# Mutations in an antibody Fv against a YcgL domain-containing protein

Target, a YcgL domain-containing protein from Comamonadaceae: MQLDVYRRREPAHKLSYLIVPAGHEIPQEATSTEWTAHARSVELDEHADELVEYGIEHPEQQLEQKGYAITSLDHQLEERD

Starting Fv, with heavy (HC) and light (LC) chains each numbered sequentially: VH: QVQLQESGPGLVKPSETLSLTCTVSGFSNSLRSWHWVRQAPGKGLEWLGVIIDESPVHYNTPFTSRLTISVDTSKNQFSLKLSSVTAADTAVYYCARIKGSGLQHWGQGTLVTVSS VL: EIVLTQSPDFQSVTPKEKVTITCRASQSVSKYLHWYQQKPDQSPKLLIKHATTLESGIPSRFSGSGSGTDFTLTINSLEAEDAATYYCQQGTSLERTFGQGTKLEIK

Folding the sequences together gives this model.
Amino acid sequence: MQLDVYRRREPAHKLSYLIVPAGHEIPQEATSTEWTAHARSVELDEHADELVEYGIEHPEQQLEQKGYAITSLDHQLEERD
Amino acid sequence: QVQLQESGPGLVKPSETLSLTCTVSGFSNSLRSWHWVRQAPGKGLEWLGVIIDESPVHYNTPFTSRLTISVDTSKNQFSLKLSSVTAADTAVYYCARIKGSGLQHWGQGTLVTVSS
Amino acid sequence: EIVLTQSPDFQSVTPKEKVTITCRASQSVSKYLHWYQQKPDQSPKLLIKHATTLESGIPSRFSGSGSGTDFTLTINSLEAEDAATYYCQQGTSLERTFGQGTKLEIK
Repeated sequence: MQLDVYRRREPAHKLSYLIVPAGHEIPQEATSTEWTAHARSVELDEHADELVEYGIEHPEQQLEQKGYAITSLDHQLEERD
Repeated sequence: QVQLQESGPGLVKPSETLSLTCTVSGFSNSLRSWHWVRQAPGKGLEWLGVIIDESPVHYNTPFTSRLTISVDTSKNQFSLKLSSVTAADTAVYYCARIKGSGLQHWGQGTLVTVSS
Repeated sequence: EIVLTQSPDFQSVTPKEKVTITCRASQSVSKYLHWYQQKPDQSPKLLIKHATTLESGIPSRFSGSGSGTDFTLTINSLEAEDAATYYCQQGTSLERTFGQGTKLEIK
């Protein structure tokens, strides 16, 4: 499965990441804030551990359950300088 | 080719702080995450925590009150500090790194003994 | 927390035999389960990623199978150098966990 990766700035200098199937639009429940394209056509099976590094837990499970996966609120990354 | 090397004191007294450094050499364009794993003598592997892109950190739950992982990017080093150690913290300590999937790169490990 | 339980803890085996090691997860990890080999006094070495994919340089006698909660590592014709401890590890959450290990010895 190919994925598109988006990044969003959060309060307190945190970052969230969103993944959707490649070529799909950002889900309507996620469009309330600006998402910036970060990477395109990332293969899920080859990069799953790296997606978890973005604070996206159980990425395949989230994709199966809701059609996208997103950084958990308690695992947001701090933006470097 | 990325290489990892642990360093630090091999002997630490009970109740003190265990302090280790992992030095990264052989360049990588991306420093995604830096993991610590330990292994008590005759026991299995125990994941301790990770620091991602110099922050944030995520610790194995039992260690959240005692463990600190930090990075010094100017020296290509990351550190582990474990406070209030006991004999149960005697182990070989490894630093490791994910590239793509799985912990592909491991240091050689360093034995830390907690004893009077 | 995702608990990984391996079976058996220990097995004494004869060269050329087929060896099967299992790993059961307390909840689904999909295919994001990895296998490591650790020989005495050495660092762990990644053998299999994503349940079934051999890491580069790993002999074809090693294979992995499974998805979800039940996973198997198979060594189809055991060689003497395969005497080691084998660990499964899940990579679907930030708090990674290892199985307790399976030690293989050669008779």

All structures and binding outcomes described here were predicted by computation, and none was measured.

## HC I98T/Q104E and LC E55Q

This mutant, altered in CDR-H3 and CDR-L2, underperformed the starting design in silico. HC I98 had rested against target D49, while HC Q104 and LC E55 had no steady target contacts. The mutant could not be placed on the target with confidence, so contacts could not explain the decline. The starting design remained the current lead.

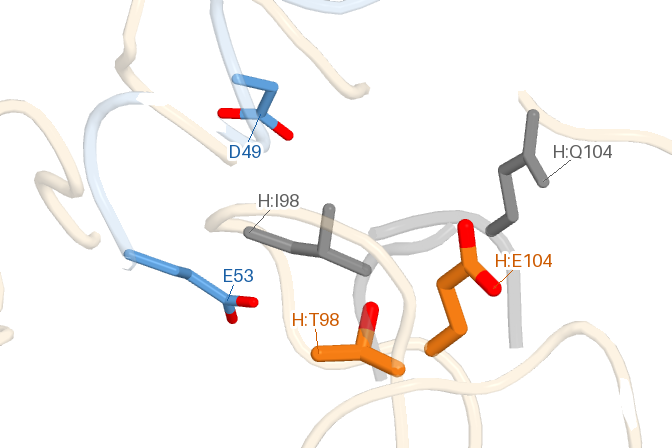
HC I98T/Q104E near target D49 and E53, with old side chains in gray, new ones in orange and target residues in blue. Dashes in these pictures mark polar contacts in a single prediction; only those that persist from model to model count as bonds in the text.

## HC S55E/P56A/S101N

Combining S55E/P56A in CDR-H2 with S101N in CDR-H3 gave a better predicted binder, which became the current lead. HC S55 had leaned on target E78, whereas the glutamate formed a salt bridge with target R7, a hydrogen bond to Y17 and a backbone pairing with R80. HC A56 kept the proline's contact with target L77. HC S101 had bonded to the backbone of target E46, and the longer asparagine amide reached the backbone of D45, A48 and D49. Nearby, HC D53 gained hydrogen bonds to target H38 and Y54. This mutant alone could not apportion the credit.

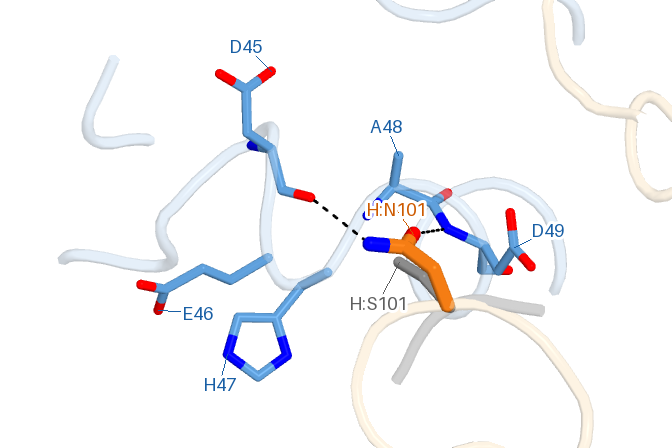
HC S101N beside target D45, E46, H47, A48 and D49.

## HC V57P and LC T92Q

These mutations in CDR-H2 and CDR-L3 were inferior by the score to the current lead, and no reliable pose emerged. HC V57 had paired its backbone with target E78, and LC T92 had touched target H58. Proline lacks a backbone NH and may have disrupted the pairing, but its effect was not isolated.

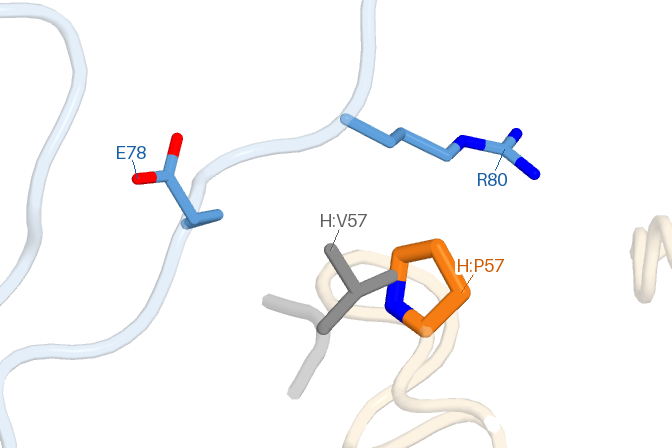
HC V57P near target E78 and R80.

## HC L31I and LC Y32F

With one mutation in each chain's CDR1, this mutant performed about the same in silico and was not kept. HC I31 gave up the leucine's contacts with target V42 and E50, while LC F32 lay against target A48 as the tyrosine had. Neither those leucine contacts nor the tyrosine hydroxyl appeared essential.

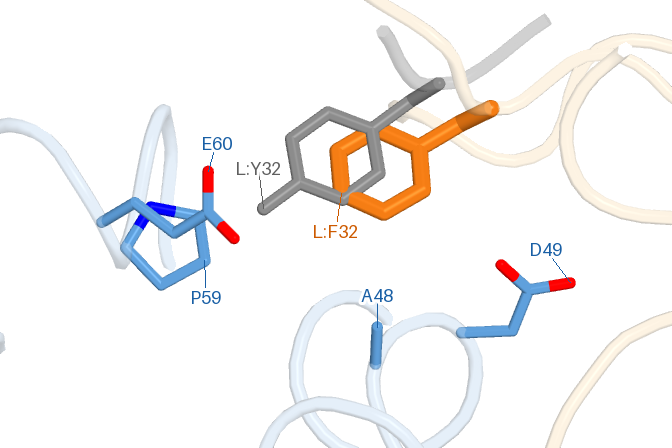
LC Y32F with target A48, D49, P59 and E60.

## HC V57I and LC L94Q

This CDR-H2 and CDR-L3 pair outperformed the current lead in silico and replaced it. HC I57 preserved the backbone pairing with target E78, while its packing moved from E78 to R80. LC L94 had nestled among target E53, G55, H75 and L77. Glutamine stayed against G55 and H75 and added hydrogen bonds to the backbone of E53 and H75. An amide plausibly suited that exposed backbone, though either mutation could have supplied the gain.

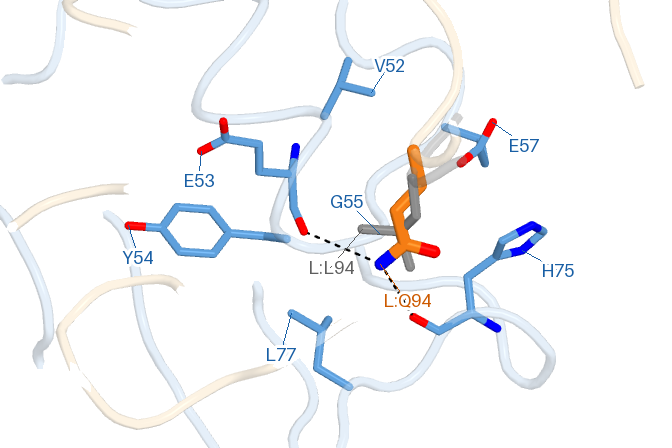
LC L94Q among target V52, E53, Y54, G55, E57, H75 and L77.

## HC A56Q

A56Q in CDR-H2 produced a far poorer predicted binder. Glutamine retained the alanine's contact with target L77, reached L15 and hydrogen-bonded to Y17. However, HC E55 lost its packing against target R7, and HC Y59 lost contact with target E78. The larger side chain probably made its new contacts at the expense of the surrounding loop's fit.

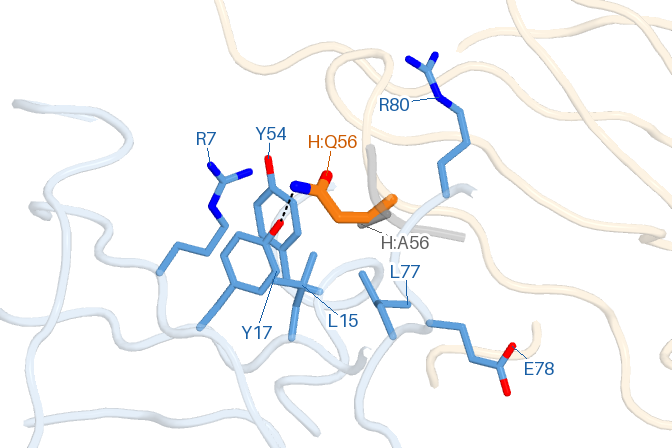
HC A56Q with target R7, L15, Y17, Y54, L77, E78 and R80.

## HC S33W/I98F

The S33W/I98F mutant, spanning CDR-H1 and CDR-H3, was expected to be a much weaker binder. HC W33 traded the serine's hydrogen bond to target E53 for packing against E50, E53 and Y54. HC F98 touched target E50 as well as the isoleucine's partner, D49. Covering carboxylates with bulky aromatic rings was probably costly, although the two mutations were not separated.

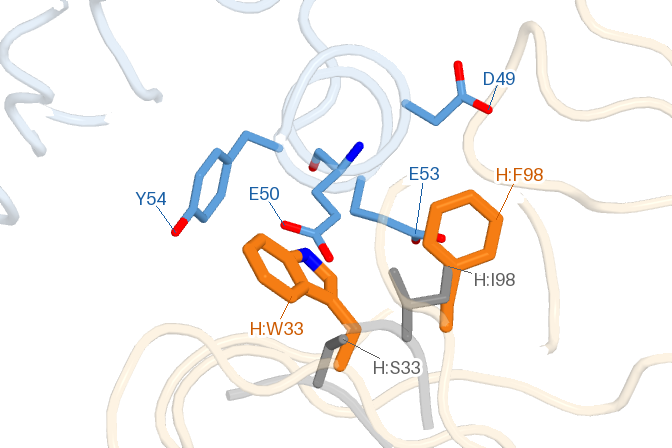
HC S33W/I98F against target D49, E50, E53 and Y54.

## HC I98R

I98R in CDR-H3 was superior by the score and was carried forward. Isoleucine had contacted only target D49. Arginine stretched along D49, E50 and E53 and formed a salt bridge with E53. A long, positive side chain complemented this acidic helix, apparently outweighing the loss of a hydrogen bond from the HC G100 backbone to target E50.

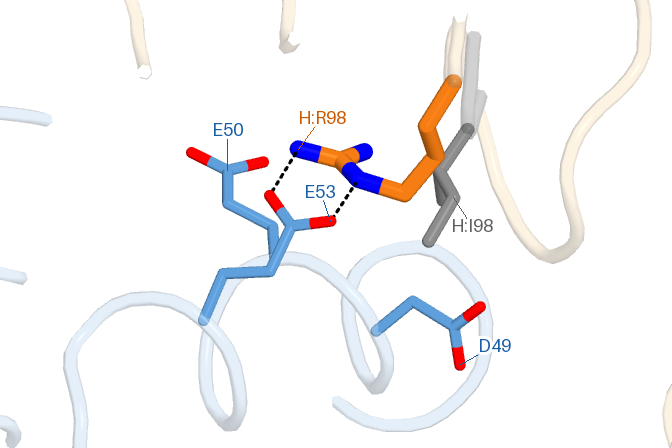
HC I98R alongside target D49, E50 and E53.

## HC N101S

Returning this CDR-H3 position to serine gave a poorer predicted binder than the current lead. HC N101 had hydrogen-bonded to the backbone of target D45, E46 and D49, which the serine only grazed. This isolated reversion suggested that the reach of the asparagine amide mattered in its own right.

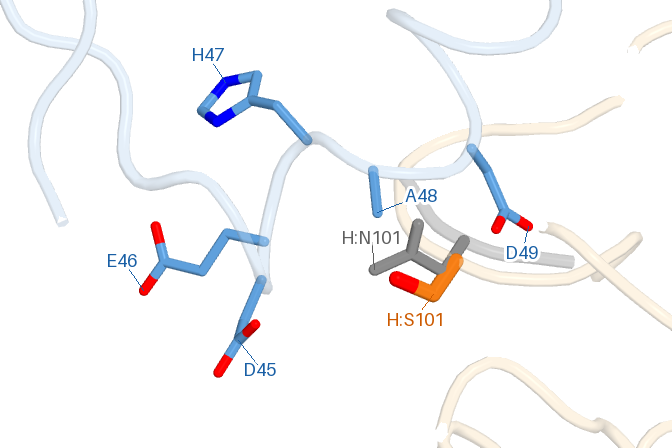
HC N101S beside the target stretch from D45 to D49.

## HC A56S/I57V/R98I

This mutant, changed in CDR-H2 and CDR-H3, underperformed by a wide margin in silico. HC S56 still touched target L77 and added a hydrogen bond to the E78 backbone, but HC V57 lacked the isoleucine's backbone pairing with E78. HC I98 lost the salt bridge to target E53. Removing the arginine likely contributed, given its earlier benefit alone, though the other mutations may have deepened the loss.

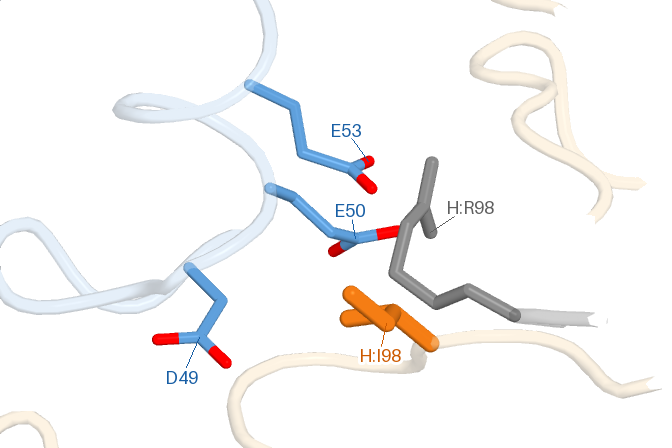
HC R98I facing target D49, E50 and E53.

## LC R96H

R96H in CDR-L3 was about level with the current lead by the score and was not adopted. Histidine stayed against target E53 and replaced the arginine's salt bridge with a hydrogen bond, while HC R98 gained a salt bridge to target E50. A polar partner for E53 seemed sufficient here, at least with HC R98 nearby.

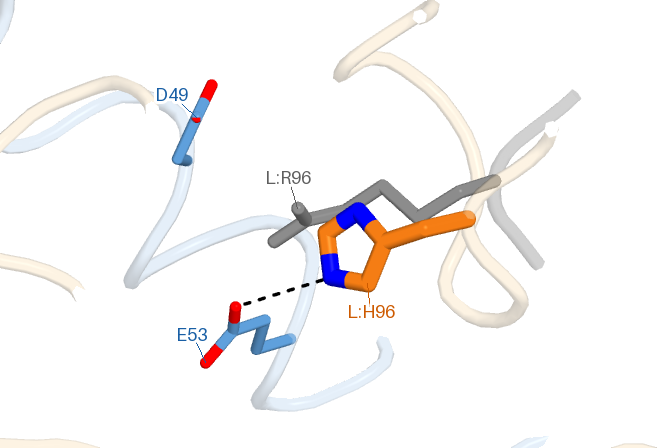
LC R96H next to target D49 and E53.

## HC N101D

With N101D in CDR-H3, the Fv was expected to be a weaker binder. Aspartate kept a hydrogen bond to the backbone of target D49 but lost those to D45 and E46. Although similar in shape to asparagine, it lacked the amide donor and put a negative charge close to target D49, both plausible reasons for the decline.

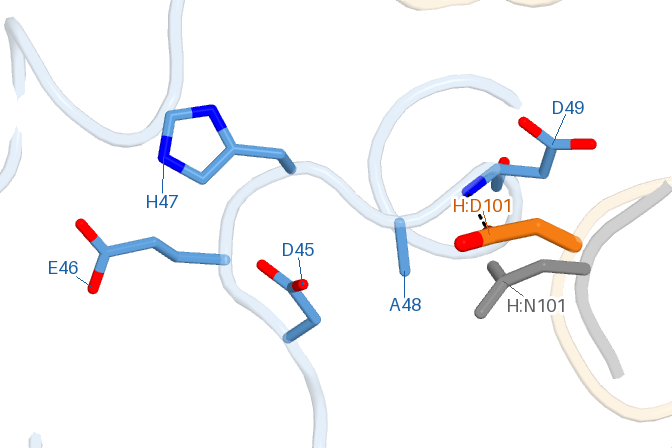
HC N101D with target residues D45 through D49.

## HC R32E

The CDR-H1 mutation R32E outperformed the current lead in silico and was retained. Arginine had made no steady target contact, whereas HC E32 hydrogen-bonded to target E50 through its own backbone. HC L31 also settled against target V42 and E50, and HC E55 regained its bond to target Y17. Since the new side chain had no direct partner, the benefit may have come from how the loop sat.

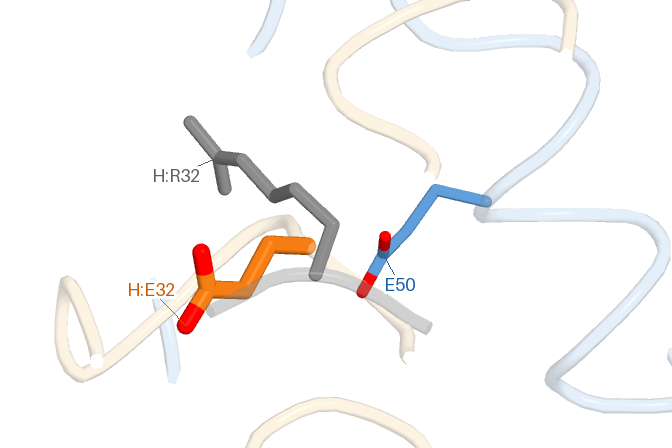
HC R32E near target E50.

## HC D53T/N101A

Pairing D53T in CDR-H2 with N101A in CDR-H3 made a far poorer predicted binder. HC D53 had hydrogen-bonded to target H38 and Y54, but threonine found no stable contact. HC A101 merely brushed target D49, with no side-chain donor to replace the asparagine's bonds to the target backbone. Both polar anchors disappeared together, so their separate costs were unknown.

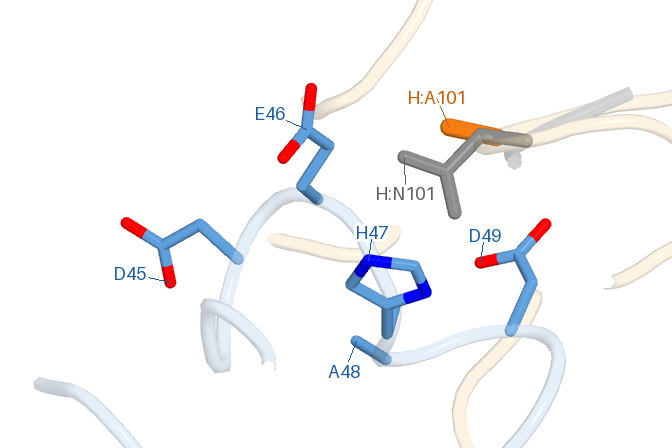
HC N101A beside target D45, E46, H47, A48 and D49.

## HC R98D/G100S and LC Q94K

These mutations across both CDR3 loops were greatly inferior by the score, and the pose shifted. HC R98 had formed salt bridges with target E50 and E53, whereas aspartate brought a like charge close to E53. HC S100, like the glycine, made only glancing contact. LC K94 bridged to target E78 in place of the glutamine's bonds to the E53 and H75 backbone. Repulsion at the acidic helix was a likely cause, but it was not tested alone.

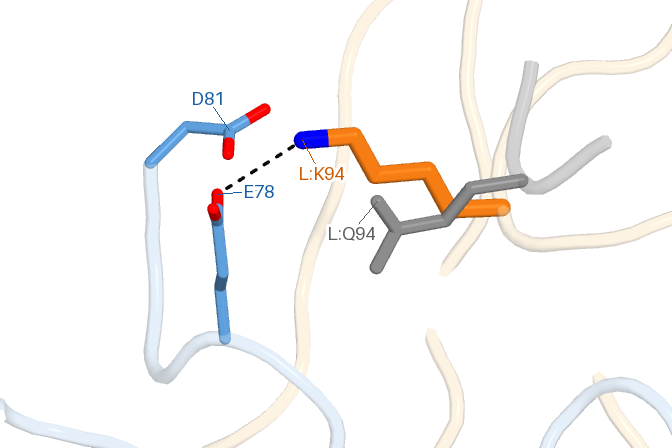
LC Q94K near target E78 and D81, with the old binder laid onto the new pose.

## HC A56L and LC S93D/Q94G

This CDR-H2 and CDR-L3 mutant was expected to be a much weaker binder. HC L56 added target L15 and E79 to the alanine's contacts with Y17 and L77, but HC E55 lost its hydrogen bond to target Y17. LC D93, like the serine, hardly engaged the target, and LC G94 forfeited the glutamine's hydrogen bonds. Crowding at HC position 56 would agree with A56Q, although the LC mutations could also have been responsible.

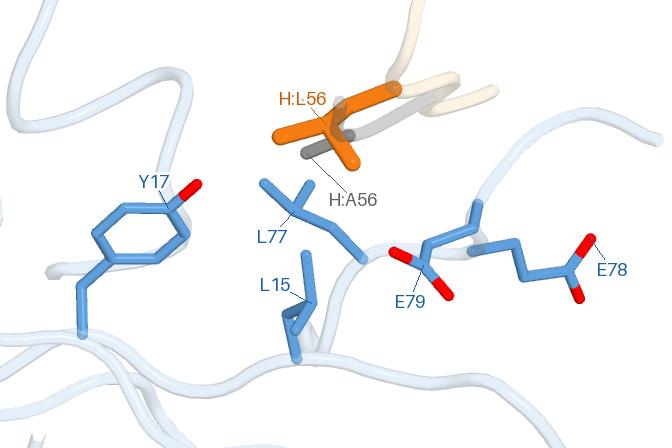
HC A56L among target L15, Y17, L77, E78 and E79.

## HC I57G

I57G in CDR-H2 sharply underperformed the current lead in silico. Glycine kept the backbone pairing with target E78 but had no side chain to lay against R80. Neighboring contacts rearranged: HC D53 left target Y54 for R7 and Y17, and HC E54 and E55 lost hydrogen bonds to target R80 and Y17, respectively. A branched side chain probably helped to steady the loop as well as to pack.

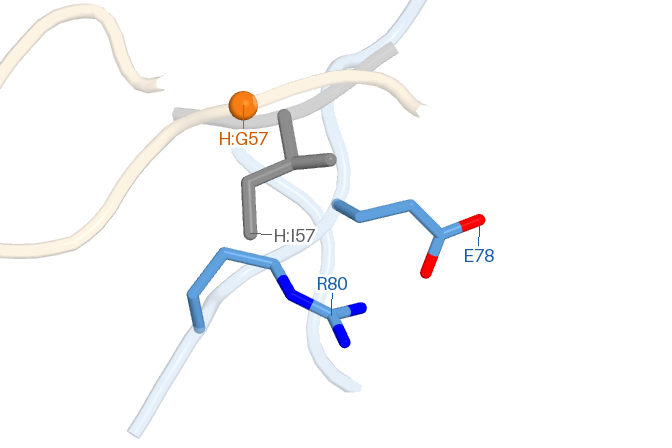
HC I57G beside target E78 and R80.

## HC R32E/S55E/P56A/V57I/I98R/S101N and LC L94Q

The best design overall was the lead established by HC R32E, which carried all of these mutations. It was a far better predicted binder than the starting Fv, and its interface was modelled with confidence.

Final Fv: VH: QVQLQESGPGLVKPSETLSLTCTVSGFSNSLESWHWVRQAPGKGLEWLGVIIDEEAIHYNTPFTSRLTISVDTSKNQFSLKLSSVTAADTAVYYCARRKGNGLQHWGQGTLVTVSS VL: EIVLTQSPDFQSVTPKEKVTITCRASQSVSKYLHWYQQKPDQSPKLLIKHATTLESGIPSRFSGSGSGTDFTLTINSLEAEDAATYYCQQGTSQERTFGQGTKLEIK

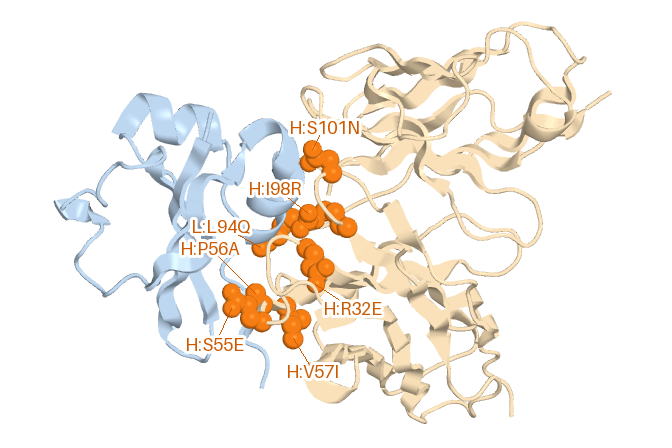
The whole final complex, with the target in pale blue, the binder in pale orange and side chains that differ from the start as orange spheres.

Along the target's acidic helical stretch from D45 to Y54, the predictions favored positive charge and hydrogen-bond donors. The clearest cases were arginine at HC 98, bridging to target E50 and E53, and asparagine at HC 101, bonding to the target backbone. HC S33, HC H35 and LC R96 also engaged target E53, with histidine tolerated at LC 96, while LC H34 and H50 bonded to target D49. Glutamine at LC 94 and aspartate at HC 53 were supported only by combined mutations. Glutamate was favored over arginine at HC 32, probably for an indirect reason.

Against the target's strands, the predictions favored a closely fitted CDR-H2: glutamate at HC 55 facing target R7 and Y17 (never tested alone), a small alanine at HC 56, and a branched hydrophobic residue at HC 57 with its backbone paired to target E78. They disfavored glutamine at HC 56, glycine at HC 57, and serine or aspartate at HC 101. Combined mutants also argued against leucine at HC 56, proline at HC 57, aromatic rings at HC 33 and 98, and negative charge at HC 98.